Engineer: The target is acetaldehyde dehydrogenase from Actinomycetes.

Target sequence: MDVEHELVRENPPESGAQAHARPLRALITRAAADLLVKLQERHGPVMFHQSGGCCDGSSPMCYPAGEFIVGDRDVLLGVLDVGTGVPVWISGPQFEAWKHTQLVIDVVAGRGGGFSLEAPEGVRFLSRGRAFTEDENRLLAQSPPLTGADYDRGERPAPGGTHVVAQAIDACPLPGAPRV

Starting minibinder: MIELDLTEAEREAARAMVEALRKAADYYEGGEVTEQGLRANKEYWAEQATNGDLEALYDIVGLSAEELLGMDADELREKLDEVEEAIDEDERR

Predicted complex (target, then binder):
């Protein structure tokens, strides 16, 4: 009977539910992105490696590319569309604890930690966390992120995506969702 | 001889640190990172393995933060081999 086949292919309800793209695991605020541009001008290519505890309030460390060695089990959260591209890494064990949370890199007053490149500027990068929705987690599970071992073999994520948001609160699970 | 008593999560963190620091030591010896870069890698991975409680590093990998930061690359590789063996023995128990 052709009606079941026709209904599955032509039924409007299934078309709208698949409109959302897979969310990005890492975003950056405009203020932090502007700082990253300045850091790239001064130091050349840069990278982030997320350090410390849970994603909210933790510190992403900013290093010159090539000076911090990405481990084989490290996970690439994404490549920020700032300047020439800024990869954001996290350790494998921390990814397992953190993988259900979107990282939004912001910048605040204070001094960055250790050898992080922003420290001389009198500011620090700061990760803010947004829990992914159940639908977002489902989409993310379909495409596991690259590891450092993948990267060493020459694998690279597709470039692109709009990573820069005006403020951390603009990281919304669905387009146009109202905020109270 | 290093003897460890780790949870599964601690064992995974310790392995990640060993793998990352061995690679960092190799890159340092090959001239691909500077001494400052090697130190940054040591500091980062010590913090990761302990979730920021550096005094706990000895319980996780059998070496203190002071020892780690003071080692040259050859000493570091030898110590990491010892730590990895201890992690493997802990896992087998």
């Amino acid at each position: 009977m052709d009606v079941e086949h026709e209904l599955v292919r032509e039924n409007p309800p299934e078309s709208g539910a698949q409109a959302h793209a897979r969310p990005l695991r890492a975003l950056i605020t405009r203020a932090a992105a502007d700082l990253l541009v300045k850091l790239q001008e001064r130091h050349g290519p840069v990278m982030f490696h997320q350090s410390g505890g849970c994603c909210d309030g933790s510190s992403p460390m900013c290093y010159p590319a090539g000076e911090f060695i990405v481990g084989d089990r490290d996970v690439l959260l994404g490549v920020l569309d700032v300047g020439t591209g800024v990869p954001v890494w996290i350790s494998g064990p921390q990814f397992e604890a953190w993988k259900h949370t979107q990282l939004v890199i912001d910048v605040v007053a204070g001094r960055g930690g250790g050898f992080s490149l922003e420290a001389p500027e009198g500011v620090r990068f700061l990760s803010r966390g947004r829990a992914f929705t159940e639908d977002e987690n489902r989409l993310l599970a379909q495409s596991p992120p690259l590891t450092g071992a993948d990267y060493d073999r020459g694998e690279r994520p597709a470039p692109g995506g709009t990573h820069v948001v005006a403020q951390a609160i603009d990281a919304c699970p669905l387009p146009g969702a109202p905020r109270v | 001889m290093i003897e460890l008593d780790l949870t599964e999560a601690e064992r995974e963190a310790a392995r990640a640190m060993v793998e990352a620091l061995r690679k960092a030591a190799d890159y340092y010896e090959g001239g691909e990172v500077t001494e400052q870069g090697l130190r940054a890698n040591k500091e980062y991975w010590a913090e990761q393995a302990t979730n920021g409680d550096l005094e706990a590093l000895y319980d996780i990998v059998g070496l203190s933060a002071e020892e780690l930061l003071g080692m040259d690359a050859d000493e570091l590789r030898e110590k990491l081999d010892e730590v990895e063996e201890a992690i493997d023995e802990d896992e087998r128990r």

Analyst: The structures and effects on binding discussed here are computed, so they are presumably fair estimates, but none is a measurement.

Engineer: What does A16R/K23R/N41F do to the binder? A16 has no steady contact. K23 touches the target's I69, hydrogen-bonds to V70's backbone and forms salt bridges with D72 and D152. N41 hydrogen-bonds to the target's E67 and I69 backbone and touches F68.

Analyst: It comes out behind in the prediction, with no reliable placement on the target. Phenylalanine cannot make N41's side-chain hydrogen bonds, which may contribute. The starting design remains the parent.

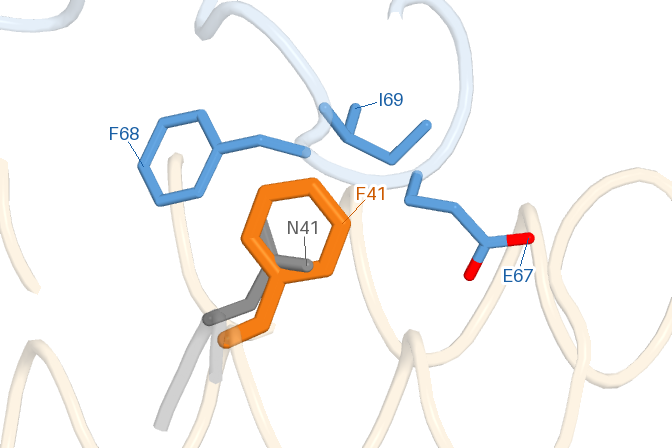
N41F overlaid on the parent's pose near target E67, F68 and I69, with the old side chain gray, the new one orange and target residues blue. These views use one predicted model apiece and draw its polar contacts as dashes; a bond that most other predictions lack is treated as absent in the text.

Engineer: And E12Q/R15E/E32Q? E12 and R15, on the first helix, graze the target's R73, while loop residue E32 grazes its G66.

Analyst: That is a predicted loss, and the docking is uncertain. Such faint contacts offer little explanation.

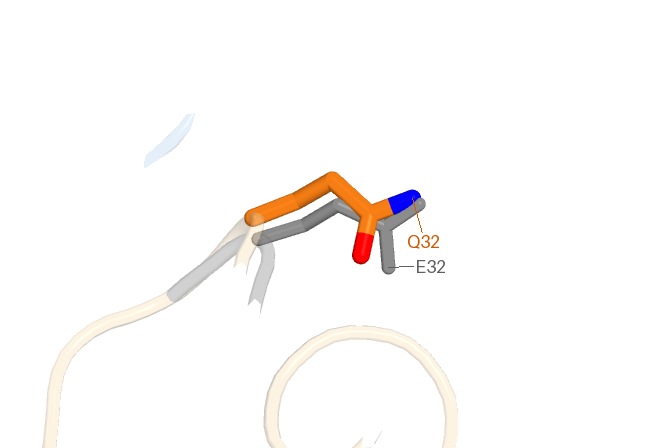
E32Q, with no target residue near enough to draw.

Engineer: G37H/R39Y/Y44L changes the second helix. G37 brushes the target's E67, and R39 rests on F115. Y44 contacts the target's H49, S51 and F68, hydrogen-bonding to H49 and Q50's backbone.

Analyst: The design falls behind, with no dependable predicted position. Leucine lacks tyrosine's ring and hydroxyl, a possible cost, though the replacements cannot be separated.

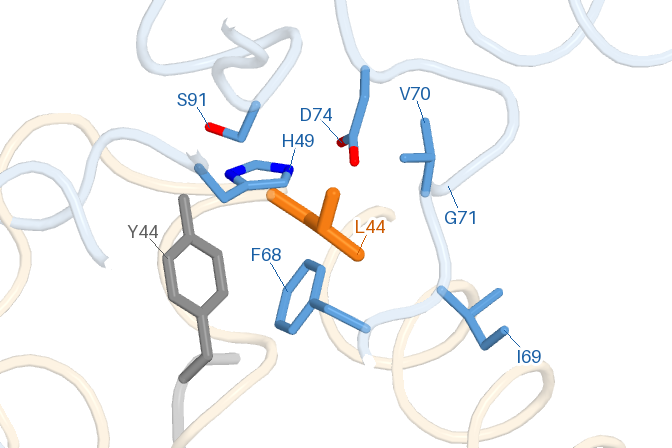
Y44L overlaid on the parent's pose, with target H49, F68, I69 and S91 among the residues drawn.

Engineer: What about A24K/Q36K/E43D? A24 lies against the target's I69. Q36 skims its F115, and E43 leans on that ring.

Analyst: A predicted loss, without a settled pose. A long, charged lysine may fit poorly where alanine meets a hydrophobic neighbour.

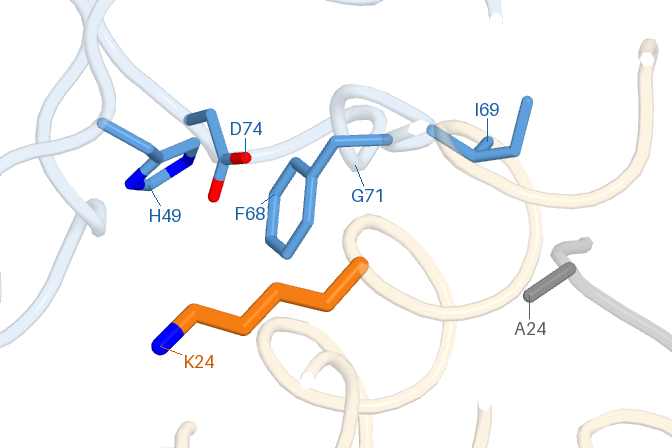
A24K overlaid on the parent's pose near target H49, F68, I69, G71 and D74.

Engineer: Suppose E43M is the only replacement, at that same contact with the target's F115.

Analyst: The prediction puts it behind and cannot place it confidently. Methionine usually suits an aromatic neighbour, so glutamate may supply something beyond nonpolar contact.

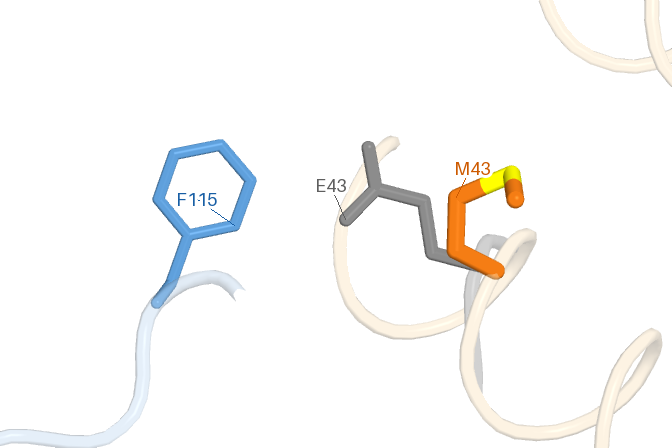
E43M overlaid on the parent's pose beside target F115.

Engineer: How does A16D/A20L/E32K fare? Neither first-helix alanine has a steady contact, and E32 just reaches the target's G66.

Analyst: It gives a large predicted gain and becomes the parent. D16 forms a salt bridge with the target's R73, L20 settles against G71, and K32 grazes E67. The binder's G37 gains a backbone hydrogen bond to E67, although its E19 now sits near the like-charged target D72. Charge pairing and leucine's added surface plausibly help, but neither is isolated.

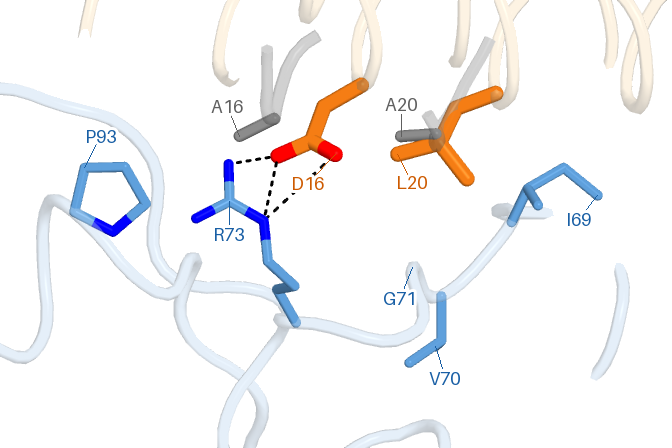
A20L and A16D near target I69, V70, G71, R73 and P93.

Engineer: Next is E12Y/Y27V/Q48N. In this parent, E12 lies against the target's R73 in a salt bridge, Y27 touches its I69, and Q48 has no steady partner.

Analyst: This comes out far behind in the prediction. Y12 has no lasting contact, V27 still meets I69, and N48 brushes the target's S51 and G52. The binder's L20 leaves G71, while its K23 regains bonds to V70, D72 and D152. Those may not offset losing the R73 pairing and leucine contact.

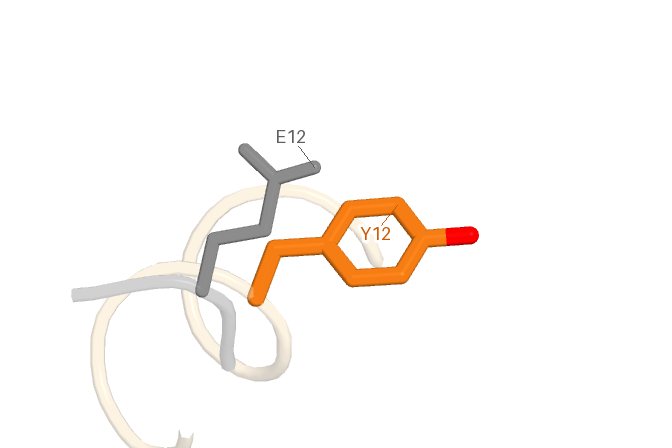
E12Y, with the old binder overlaid on the new pose and no target residue near enough to draw.

Engineer: And E43V alone, where glutamate rests on the target's F115?

Analyst: The predicted loss is large. Valine still touches F115. The binder's Y44 and Q48 gain hydrogen bonds to the target's H49 and S91, respectively, while its G37 loses the one to E67. Valine is a poor helix former, but that would not explain methionine's earlier loss.

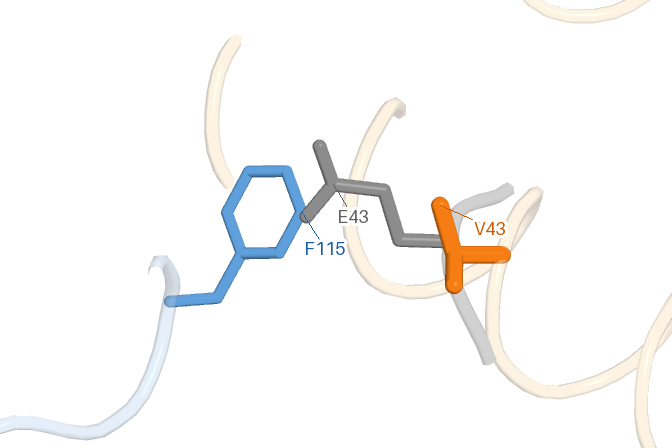
E43V beside target F115.

Engineer: What happens with E12N/K23E/Y44W? E12 pairs with the target's R73, K23 contacts I69, and Y44 sits against H49 and F68.

Analyst: It drops far behind, and its predicted placement is unreliable. Removing the charge facing R73, adding an acid near the target's D72 and enlarging the ring could each hurt.

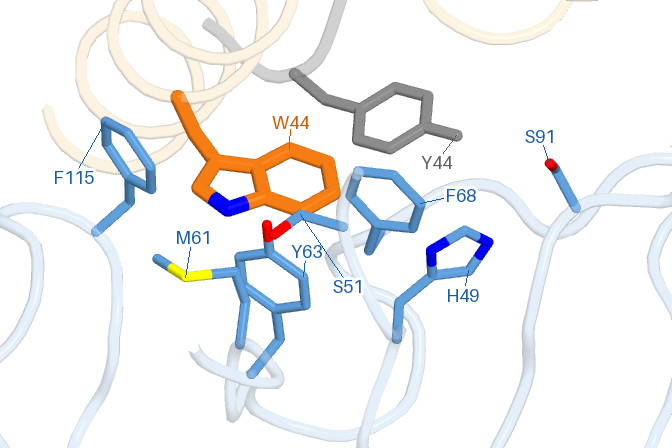
Y44W overlaid on the parent's pose, with target H49, F68 and F115 among the residues drawn.

Engineer: I87L is on the fifth helix, where isoleucine has no steady target contact.

Analyst: It comes out ahead in the prediction and is the new parent. Leucine has no steady contact either, so the interface does not explain this. Its greater preference for helices might steady the fold.

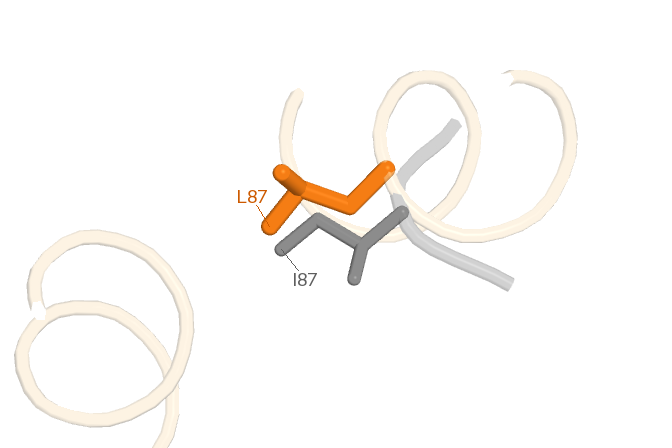
I87L, with no target residue near enough to draw.

Engineer: Now E12I/D16L/E43K. E12 and D16 both form salt bridges with the target's R73, and E43 touches its F115.

Analyst: A large predicted loss follows, with no trustworthy pose. Neither hydrophobic replacement can pair with arginine's charge, a likely cost, though position 43 also changes.

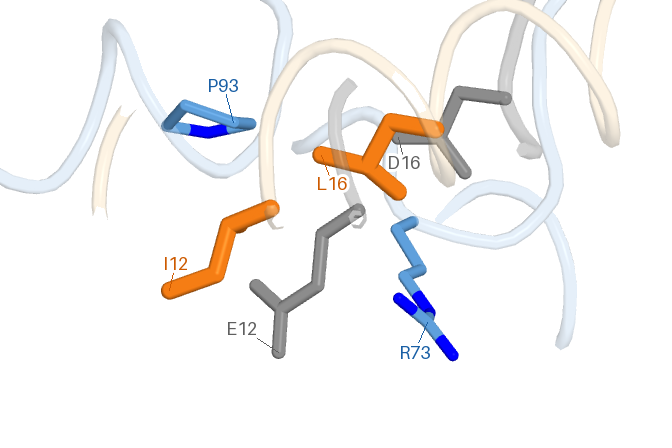
D16L and E12I near target R73 and P93.

Engineer: And T34N/R39Q/E43Y? Loop residue T34 lies against the target's E67, hydrogen-bonding through both backbone and side chain. R39 and E43 contact its F115.

Analyst: The prediction leaves this far behind and the docking unresolved. Asparagine may not reproduce threonine's bonding geometry, and losing E43 could suffice by itself.

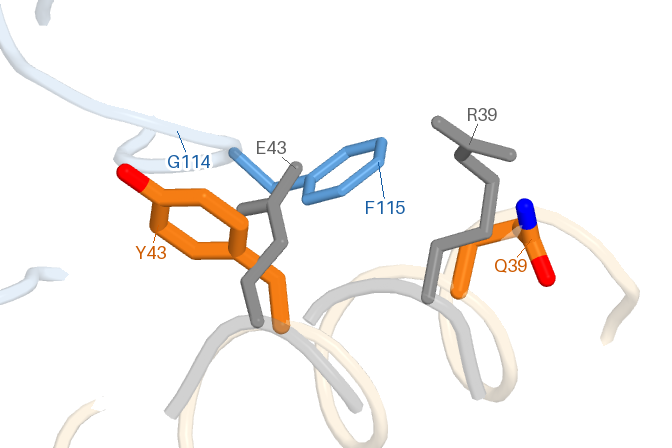
E43Y and R39Q near target G114 and F115.

Engineer: Consider K32E/N41Y/E43D. K32 grazes the target's E67, N41 bonds to the E67 and I69 backbone and touches F68, and E43 meets F115.

Analyst: The result is a large predicted loss, with the binder's position uncertain. E32 could repel E67, tyrosine may crowd asparagine's site, and aspartate keeps the charge but shortens the reach.

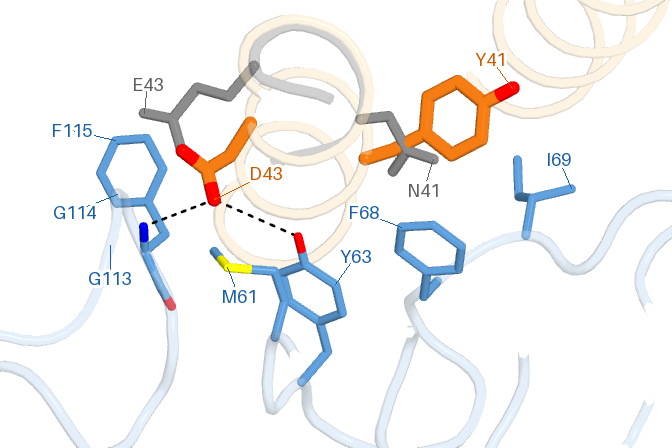
N41Y and E43D, with target Y63, F68, I69 and F115 among the residues drawn.

Engineer: What does E43M do in this parent, where glutamate still lies on the target's F115?

Analyst: It lands far behind in the prediction. Methionine keeps that contact, and the binder's V33 and N41 gain contacts with the target's E67 and I69, respectively. These do not explain the loss, though glutamate's length and charge together may matter.

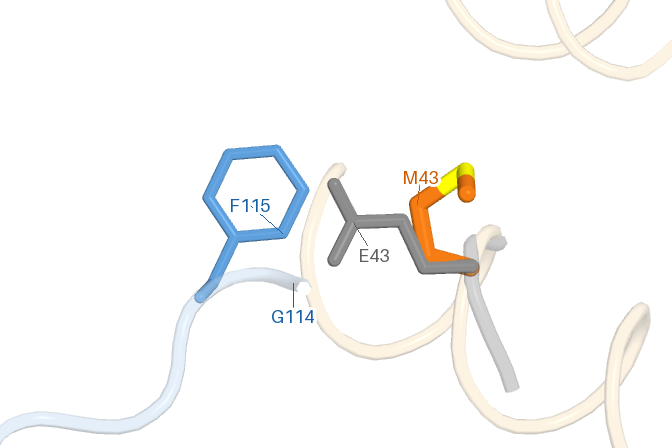
E43M beside target G114 and F115.

Engineer: And V33D? That loop valine lightly touches the target's G66, E67 and I69.

Analyst: Alone, it brings a large predicted loss and no convincing pose. An acid is probably unwelcome between negative E67 and hydrophobic I69.

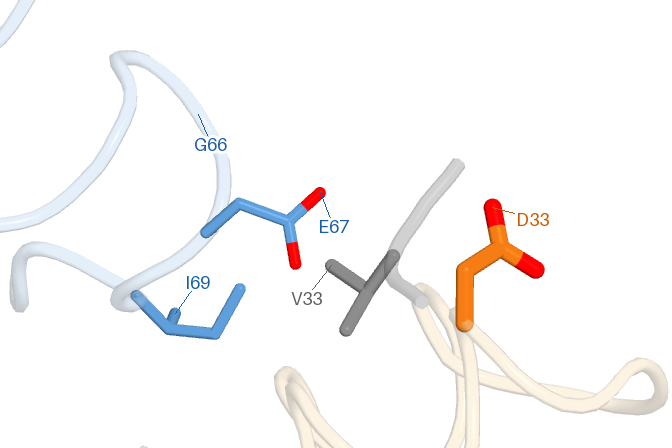
V33D overlaid on the parent's pose near target G66, E67 and I69.

Engineer: How about Q36F, on the second helix? Glutamine now rests against the target's F115.

Analyst: The prediction is about level, so the parent stays. Phenylalanine reaches the target's Y63, P64, F115 and L117. The ring suits that largely hydrophobic patch, yet broader contact brings no clear advantage.

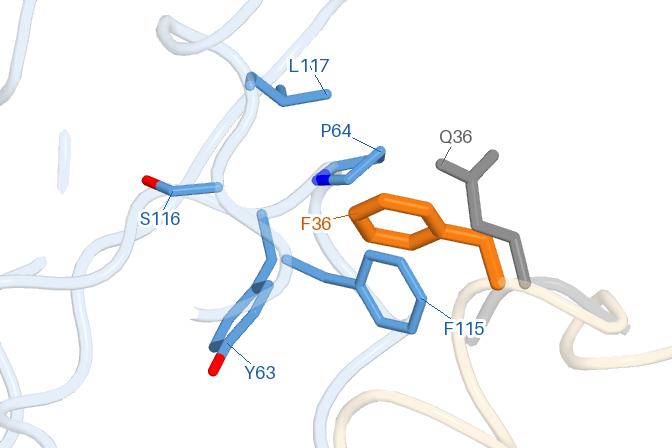
Q36F near target Y63, P64, F115, S116 and L117.

Engineer: What about Q36F/R39E/Y58F? Q36 and R39 contact the target's F115, while Y58, on the third helix, has no steady contact.

Analyst: That is a predicted gain, and all three are kept. F36 covers the same patch plus the target's S116, E39 still touches F115, and F58 has no lasting partner. The binder's E43 shifts its packing from F115 to G114. Since Q36F alone is level, the gain presumably needs one or both other replacements, perhaps working with it.

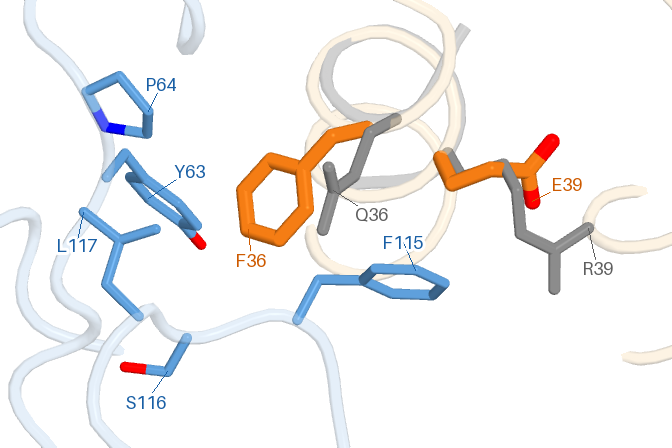
Q36F and R39E near target Y63, P64, F115, S116 and L117.

Engineer: Which design is best overall, and what does this target want?

Analyst: That last one, carrying A16D/A20L/E32K/Q36F/R39E/Y58F/I87L. It comes out far ahead of the start in the prediction, with a confidently modelled interface.

Final sequence: MIELDLTEAEREAARDMVELLRKAADYYEGGKVTEFGLEANKEYWAEQATNGDLEALFDIVGLSAEELLGMDADELREKLDEVEEALDEDERR

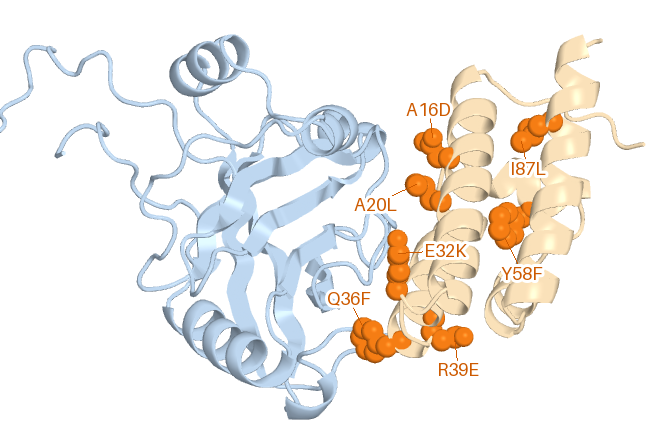
The final complex, with the target pale blue, the binder pale orange and side chains that differ from the start as orange spheres.

Analyst: The predictions favor acids at binder positions 12 and 16, facing the target's R73, and leucine at 20 against its G71. Along the target's E67 to I69 stretch, they favor keeping the binder's K23, Y27 and V33 for nonpolar contact, and T34, G37 and N41 for hydrogen bonds. Binder Y44 supplies a ring against the target's H49 and F68, and F36 covers the patch around its F115, in combination with E39 and F58. Most of these preferences rest on grouped replacements.

The clearest warnings come from single replacements: avoid aspartate at binder position 33, and methionine or valine in place of E43, which in the final model hydrogen-bonds to the target's F115 backbone. Aromatic replacements at 41, and giving up the acids facing R73, appear only in designs predicted to fall behind.